# Antibody mutations against GDP-mannose 4,6-dehydratase

The target is a bacterial GDP-mannose 4,6-dehydratase.

Target sequence: MTKRALITGITGQDGAYLSQFLLTKGYEVFGAVRRTSSINTGRLSELGVLDEINMVSMELAEITNIQRVVEEVEPDEIYNPR

Starting antibody Fv, numbered sequentially along each chain: VH: QVQLQHSGGGLEQPGGSLRISCAASGFSLSISLMSWVRQAPGKGLQWVSTIAADPSFKHYADSVRGRFTVSRDTSKNMVYLQMNSLRVEDTALYYCVKTNLKSEFWGQGTLVTVSS VL: DIQMTQSPATLSVSPGETVTLSCRASQSVRRGVAWYRHKAGQAPMILVSGGSRRASGAPARFSGSGYGTEFTLTITSLQSEDFAVYYCLQHFYYPRTFGQGTKVEVK

This is the structural model for those sequences.
């Protein structure tokens, strides 16, 4: 079974390293990003993972958007790094 | 500028062994999921094997399990398929594939012929 | 192993037509289906993954849908390069398994 991981805050330092780690384990990696945030993919690009992950948009602080993202992605694991 | 360069194909007899290779450039194998896919003459595509950057993550099609071994050398950016106990039905064009959700790259393939 | 069954086996159509190809899995693979176009003499090209996500570089005329066991690929306004063999692949389970292919040929 191919495992699917959803990472909130994937552009942050811990999120970027986590995405790299999970990719080495054969995961499909999805990054939830907030629609209103300034998206800086520099860390992901520096780690060489940017082209390997899928970014999905999430509205800030709305439970229905979190539910929608989870239903769309169907993750096996959800990560919320600091 | 992703490139996958094949080598090592050729003619072999049933019961023989052959190693085929795939040289990767334009990306790092340190994070990439790599696969072998083959197509026998007149047949469809058949997935053969997948290896992750962590080489303990390996999977094989039932038809080759126990006979084929996928491996990688990250320092040389190489992926290998060691094919032992070859059978006539292993005759195919073998593709090396950089496997990815968002975009996927295929080499041009190398021909392996198994016949008496 | 998950068997993927494609239909029809062959489809004869004219350029500019819209076609729908079907793929059925022997058990649920959720959204874990990809579609490929394979022209003779070339490496296969991924068009769709995850059931409906268009692959990078795939033309917009390709769209995928489905969930569970039933999946389709729709090609609107067929171009000359679209006369080829199409494969579905389930990528949810290992071993990954292809369908047997659908040949799209000019009428």
């Amino acid at each position: 079974m191919t495992k699917r991981a959803l990472i909130t805050g994937i552009t942050g330092q811990d999120g970027a390293y986590l995405s790299q780690f999970l990719l080495t384990k054969g995961y499909e990696v999805f990054g939830a990003v907030r629609r209103t945030s300034s998206i800086n993919t520099g860390r992901l690009s520096e780690l060489g993972v940017l082209d390997e992950i899928n970014m999905v948009s999430m509205e800030l602080a709305e439970i229905t958007n979190i539910q929608r993202v989870v239903e769309e992605v169907e993750p096996d694991e959800i990560y919320n790094p600091r | 500028q992703v490139q996958l360069q094949h080598s090592g194909g050729g003619l072999e007899q049933p019961g023989g062994s052959l190693r085929i290779s795939c040289a990767a450039s334009g990306f790092s194998l340190s994070i990439s999921l790599m696969s072998w896919v083959r197509q026998a003459p007149g047949k469809g595509l058949q997935w053969v094997s997948t290896i992750a950057a962590d080489p303990s993550f390996k999977h094989y099609a039932d038809s080759v399990r126990g006979r084929f071994t996928v491996s990688r050398d990250t320092s040389k950016n190489m992926v290998y398929l060691q094919m032992n106990s070859l059978r006539v039905e292993d005759t195919a064009l073998y593709y090396c594939v950089k496997t990815n959700l968002k975009s996927e790259f295929w080499g041009q393939g190398t021909l392996v012929t198994v016949s008496s | 192993d998950i068997q993927m069954t494609q239909s029809p086996a062959t489809l004869s159509v004219s350029p500019g037509e819209t076609v729908t190809l079907s793929c059925r899995a022997s058990q649920s693979v959720r959204r874990g289906v990809a579609w490929y176009r394979h022209k003779a003499g070339q490496a296969p090209m991924i068009l769709v993954s995850g059931g409906s996500r268009r692959a990078s570089g795939a033309p917009a005329r390709f769209s995928g849908s489905g969930y569970g066991t039933e999946f389709t690929l729709t090609i609107t306004s067929l171009q000359s390069e679209d006369f080829a063999v199409y494969y579905c692949l389930q990528h949810f389970y290992y071993p990954r398994t292809f369908g047997q292919g659908t040949k799209v040929e000019v009428k």

All structures and outcomes here are a model's predictions, plausible but untested by experiment.

## VH K98->E

The starting design is the first template, meaning the best design so far. What does reversing a CDR-H3 charge do?

Prediction: Affinity decreases sharply. VH K98 forms a salt bridge with target E52, whereas the candidate has no reliable pose. Two facing carboxylates probably repel. The template stays.

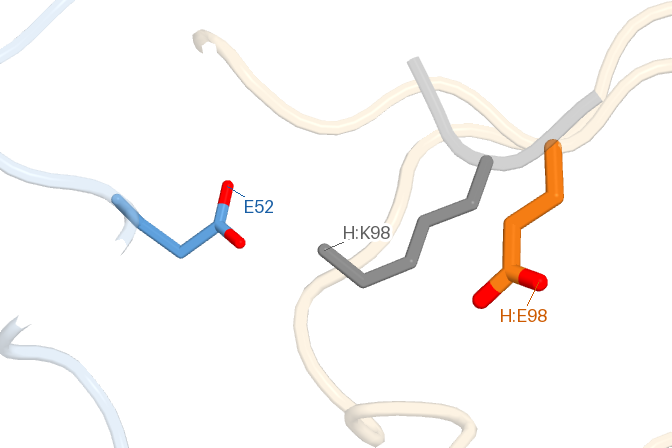
VH K98->E beside target E52, with old side chains gray, new ones orange and target residues blue. Each close-up shows one of several predicted models, with close polar atoms joined by dashes; the discussion ignores those that don't recur across predictions.

## VH S30->Q and VL Y94->T

How do these CDR-H1 and CDR-L3 mutations fare together?

Prediction: The calculation disfavors the pair, which is dropped. VH S30 only grazes target T24, and VL Y94 grazes target M1 and T2. Such faint contacts do not explain why the candidate's pose becomes uncertain.

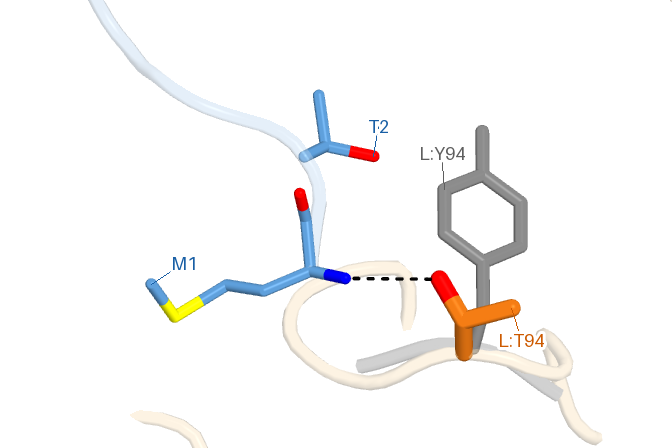
VL Y94->T near target M1 and T2.

## VH A53->G

What follows from removing a methyl group in CDR-H2?

Prediction: The candidate is expected to be a stronger binder and becomes the template. Alanine rests against target T24; glycine makes a backbone-to-backbone hydrogen bond with it, perhaps by allowing a closer approach. VH I31 gains target L23 and VH N100 bonds to the target D51 backbone, though some packing against target E52 and M1 is lost.

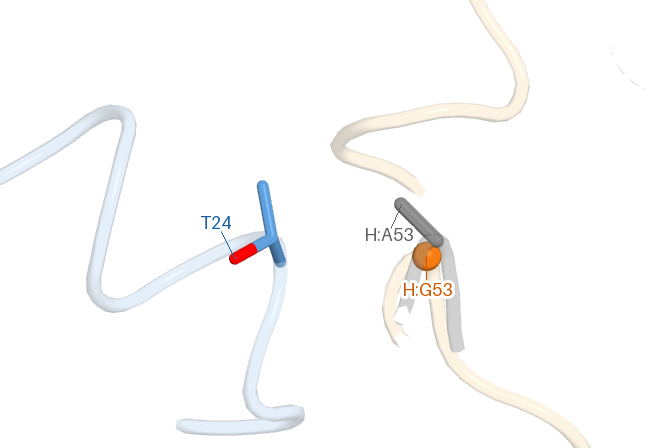
VH A53->G beside target T24.

## VH A52->L and VH G53->T

What if two neighboring CDR-H2 residues grow?

Prediction: The candidate falls far behind in the calculation and is discarded. VH A52 lightly touches target T24, K25 and G26, while VH G53 bonds to the T24 backbone. No dependable pose remains, suggesting crowding from either or both.

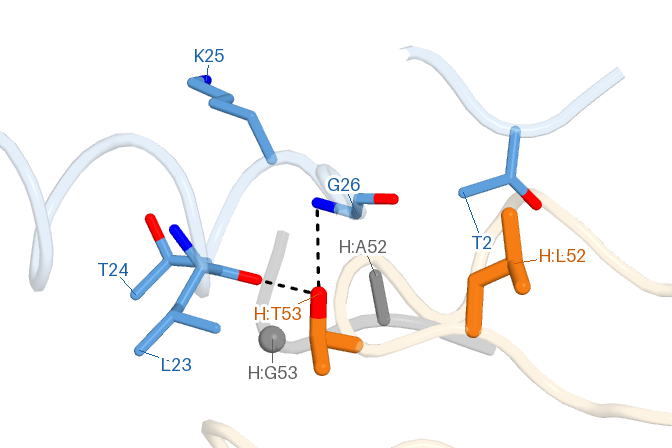
VH A52->L and G53->T with target T2 and L23 through G26.

## VH D54->N and VL R53->N

How does asparagine do at these CDR-H2 and CDR-L2 positions?

Prediction: Much weaker binding is expected, so the template stands. VH D54 has a backbone hydrogen bond with target T24 and a salt bridge with K25; VL R53 merely brushes target N54. The model cannot place the candidate reliably. Losing the bridge is a plausible cause, though the mutations are not separated.

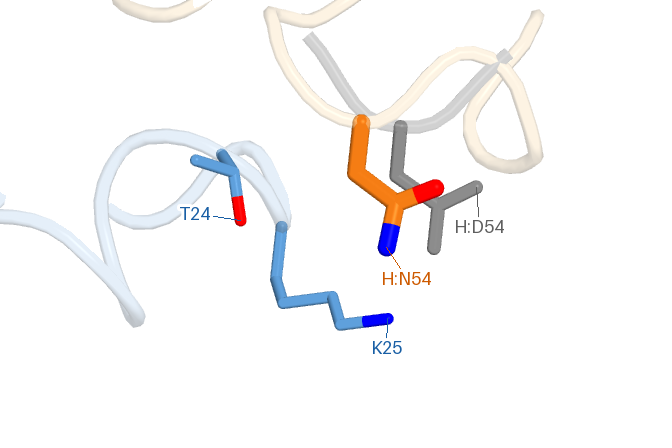
VH D54->N overlaid on the template's pose, near target T24 and K25.

## VH L33->T

What does a smaller, polar residue do here in CDR-H1?

Prediction: Affinity decreases, and leucine stays. Both residues just reach target G26. However, VH I31 loses target L23, VH D54 loses its packing against target K25, and VH F57 shifts from target G26 to K25. Leucine may help position its neighbors.

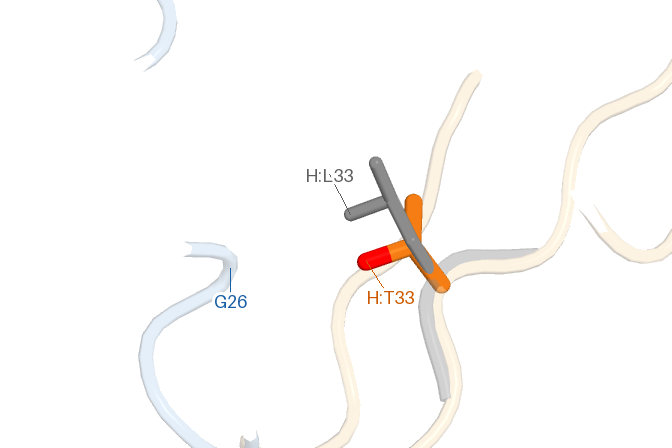
VH L33->T near target G26.

## VH D54->L and VL R31->E

What happens when CDR-H2 loses a charge and CDR-L1 reverses one?

Prediction: The calculation strongly disfavors this candidate, and neither mutation is kept. The salt bridges from VH D54 to target K25 and VL R31 to target E74 both become impossible, and no convincing pose emerges. Glutamate may also repel E74.

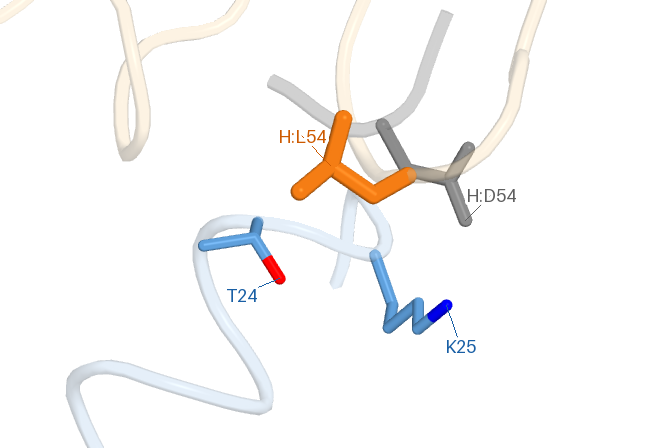
VH D54->L overlaid on the template's pose, beside target T24 and K25.

## VH F57->L

How does an aliphatic side chain compare with this CDR-H2 ring?

Prediction: Affinity is about the same, and the template is retained. Phenylalanine lies against target G26, leucine against K25. VH D54 loses its packing against K25, and VH N100 switches backbone partners from target D51 to E52. The changes apparently balance.

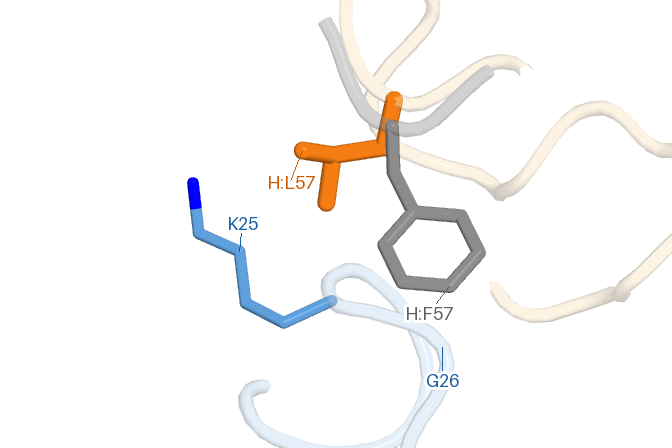
VH F57->L beside target K25 and G26.

## VH I31->V and VL F92->L

What comes of smaller hydrophobic residues in CDR-H1 and CDR-L3?

Prediction: The candidate comes out far ahead and becomes the template. VH V31 keeps target L23 and V49 but releases E52. VL L92 keeps its contact with target M1 and its backbone bond to T2, adding a second hydrogen bond to T2. VH F57 gains target K25, and VL Y93 regains target M1. Smaller groups may seat better, but neither mutation can be credited alone.

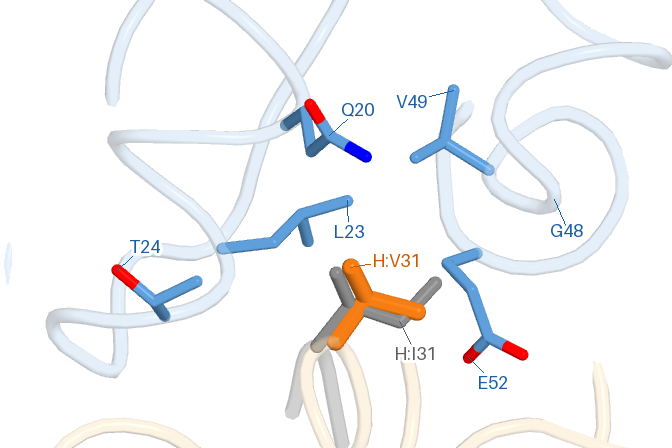
VH I31->V among target Q20, L23, T24, G48, V49 and E52.

## VH S32->Y

How does an aromatic ring fare at this CDR-H1 position?

Prediction: A weaker binder is expected, so serine stays. Serine skims target E52; tyrosine presses against it and hydrogen-bonds to the G48 backbone. VH N100 also gains packing against E52, but VH L101 loses target strand residues E28 and F30, which may outweigh these gains.

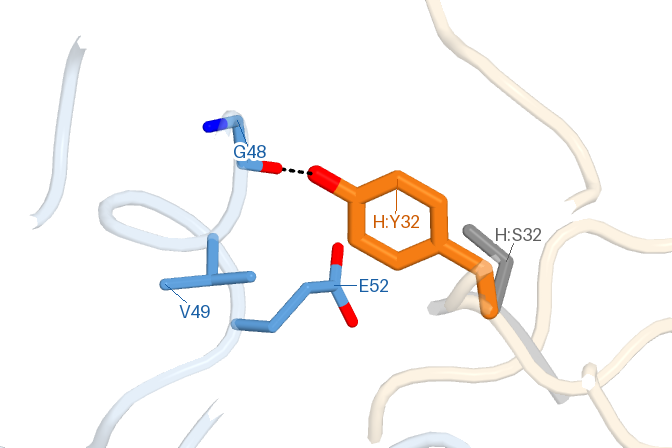
VH S32->Y with target G48, V49 and E52.

## VH A52->W and VL R31->H

What do ring side chains do at these CDR-H2 and CDR-L1 sites?

Prediction: Affinity drops steeply, leaving the template unchanged. The candidate has no trustworthy pose. Tryptophan may not fit where alanine grazes target T24 through G26, and mostly neutral histidine is a poor substitute in the salt bridge to target E74. Either could be responsible.

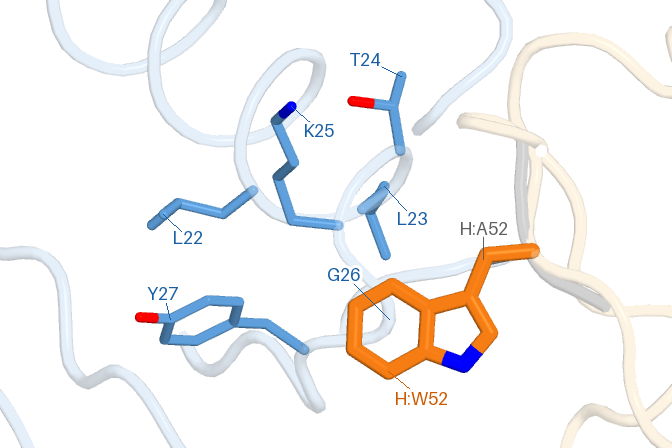
VH A52->W overlaid on the template's pose, near target L22 through Y27.

## VH N100->S

What does a shorter polar residue do in CDR-H3?

Prediction: Affinity increases, making this the new template. Asparagine hydrogen-bonds to target E52; serine instead sits against E52 and bonds to the D51 backbone. Neighboring VH L101 gains target I53, suggesting the loop settles more snugly.

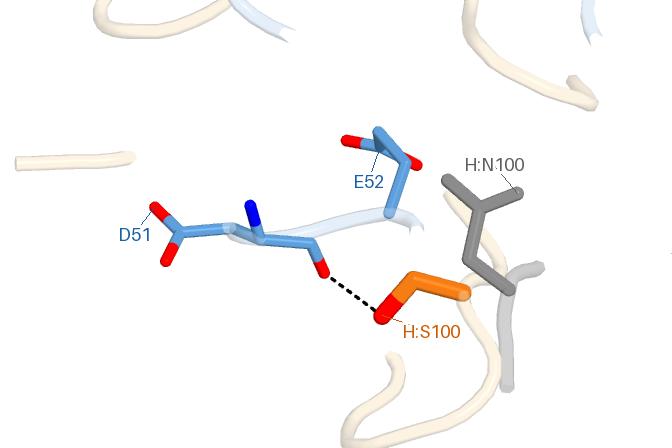
VH N100->S beside target D51 and E52.

## VH L101->P

How does proline fare in CDR-H3?

Prediction: The candidate comes out roughly level and is not adopted. Leucine covers target E28, V29, F30, I53 and N54; proline keeps the last two and adds E52. VH S100 loses its contacts, but VL R53 bonds to target N54 and VH D54 nestles against target T24, possibly compensating.

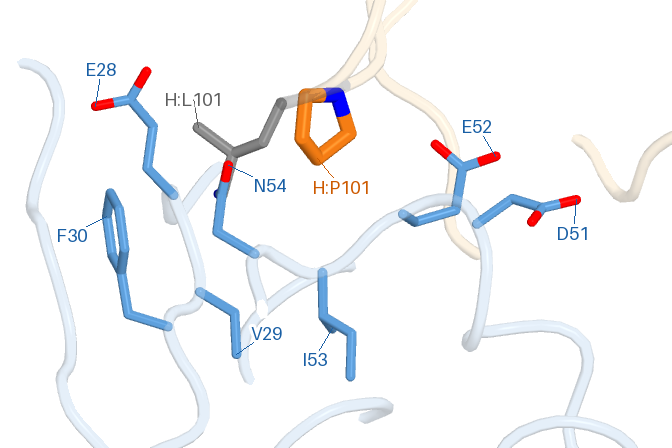
VH L101->P with target E28 through F30 and D51 through N54.

## VH V31->I and VH G53->A

What if these CDR-H1 and CDR-H2 positions revert to their starting residues?

Prediction: The candidate comes out behind and is set aside. Isoleucine keeps target V49 but trades L23 for Q20. Alanine leans on target T24, which glycine now only brushes. Extra bulk may hinder seating against this helix, though each mutation's share is unknown.

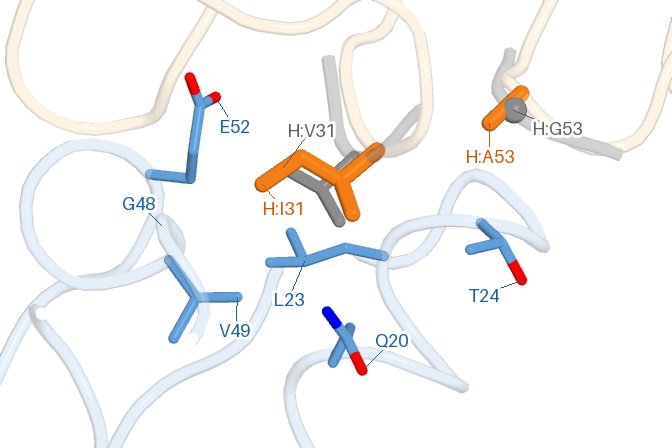
VH V31->I and G53->A among target Q20, L23, T24, G48, V49 and E52.

## VH D54->H

How does histidine compare with aspartate in CDR-H2?

Prediction: A much weaker binder is expected, and aspartate stays. Histidine cannot form the salt bridge to target K25, and the pose becomes uncertain. This single mutation suggests that the charge matters, although ring shape may also contribute.

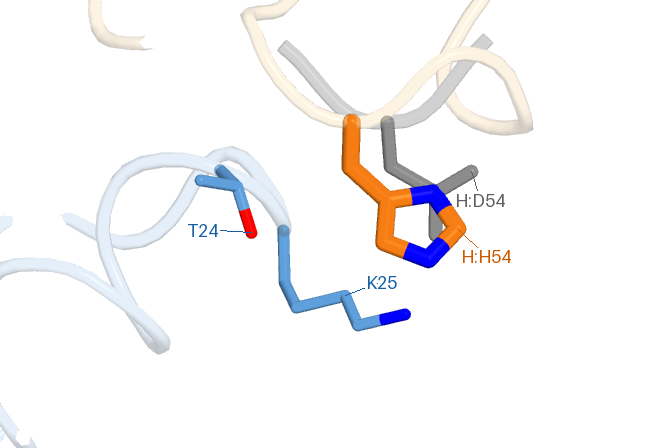
VH D54->H overlaid on the template's pose, beside target T24 and K25.

## VL R53->T

What follows from removing this CDR-L2 charge?

Prediction: Affinity is essentially unchanged, as is the template. Arginine sits near the like-charged target R4, while threonine makes no lasting contact. VL R31 now approaches R4, perhaps canceling any relief from repulsion.

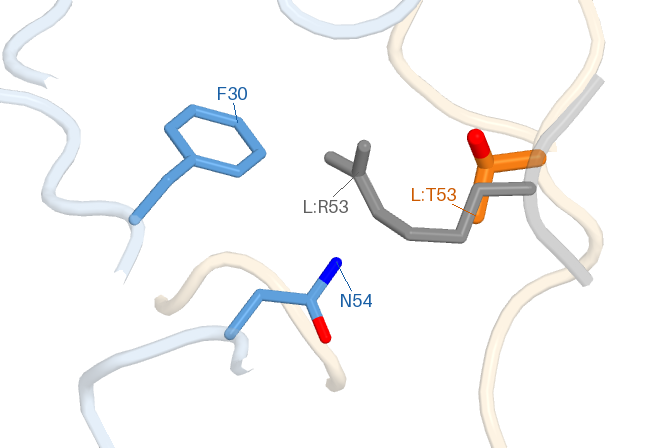
VL R53->T near target F30 and N54.

## VH K98->G and VL L92->D

What happens when CDR-H3 loses a base and CDR-L3 gains an acid?

Prediction: The pair is heavily disfavored by the calculation and is dropped. Glycine gives up the salt bridge to target E52. Aspartate forms one with target R4 but loses M1 and one hydrogen bond to T2. New contacts, including a VH S32 bond to target E52, apparently cannot offset the combined losses.

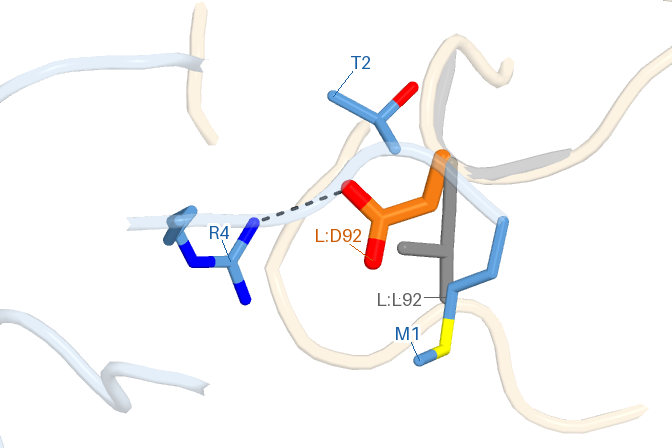
VL L92->D beside target M1, T2 and R4.

## VH D54->L

How does this CDR-H2 mutation fare alone?

Prediction: Affinity decreases, so the template stands. Leucine retains the backbone bond to target T24 and rests against it, but loses K25. VH G53 regains its T24 bond, while VH S100 loses its bond to target D51. The missing salt bridge again seems costly. The milder loss than with VL R31->E hints that R31 matters too, although the templates differ.

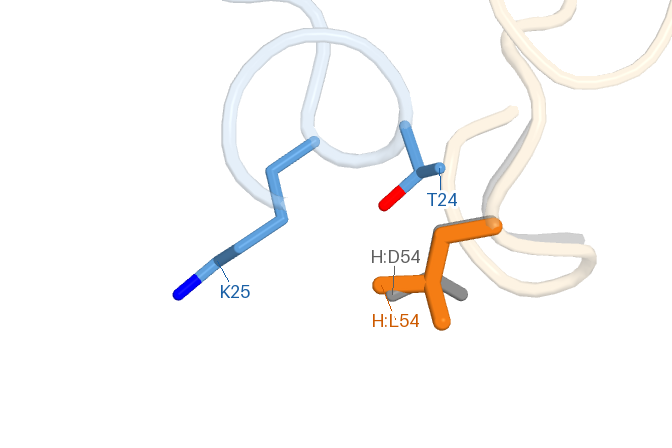
VH D54->L beside target T24 and K25.

## What the target wants

The best design carries VH I31->V, A53->G and N100->S, plus VL F92->L. It is expected to be a much stronger binder than the starting design.

Final sequence: VH: QVQLQHSGGGLEQPGGSLRISCAASGFSLSVSLMSWVRQAPGKGLQWVSTIAGDPSFKHYADSVRGRFTVSRDTSKNMVYLQMNSLRVEDTALYYCVKTSLKSEFWGQGTLVTVSS VL: DIQMTQSPATLSVSPGETVTLSCRASQSVRRGVAWYRHKAGQAPMILVSGGSRRASGAPARFSGSGYGTEFTLTITSLQSEDFAVYYCLQHLYYPRTFGQGTKVEVK

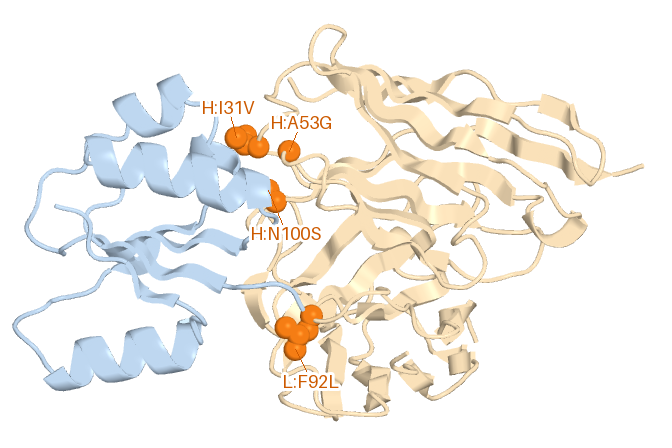
The final complex, with the target pale blue, the binder pale orange and mutated side chains as orange spheres.

The predictions favor complementary charges: VH D54 against target K25, and VH K98 against target E52. VL R30 and R31 pair with target D76 and E74, though neither is tested alone.

Compact residues are favored around the target's helices: glycine at VH 53, a small polar serine at VH 100, and probably alanine at VH 52. Modest hydrophobic groups, favored as a pair, suit VH 31 against target L23 and V49 and VL 92 against target M1, where the VL backbone also bonds to target T2. VH 57, VH 101 and VL 53 each tolerate the one replacement tried.

The calculation argues against breaking the salt bridges, adding bulk at VH 32, 52 or 53, or replacing VH L33 with threonine. Extra contacts bring no predicted benefit when they cost more useful ones.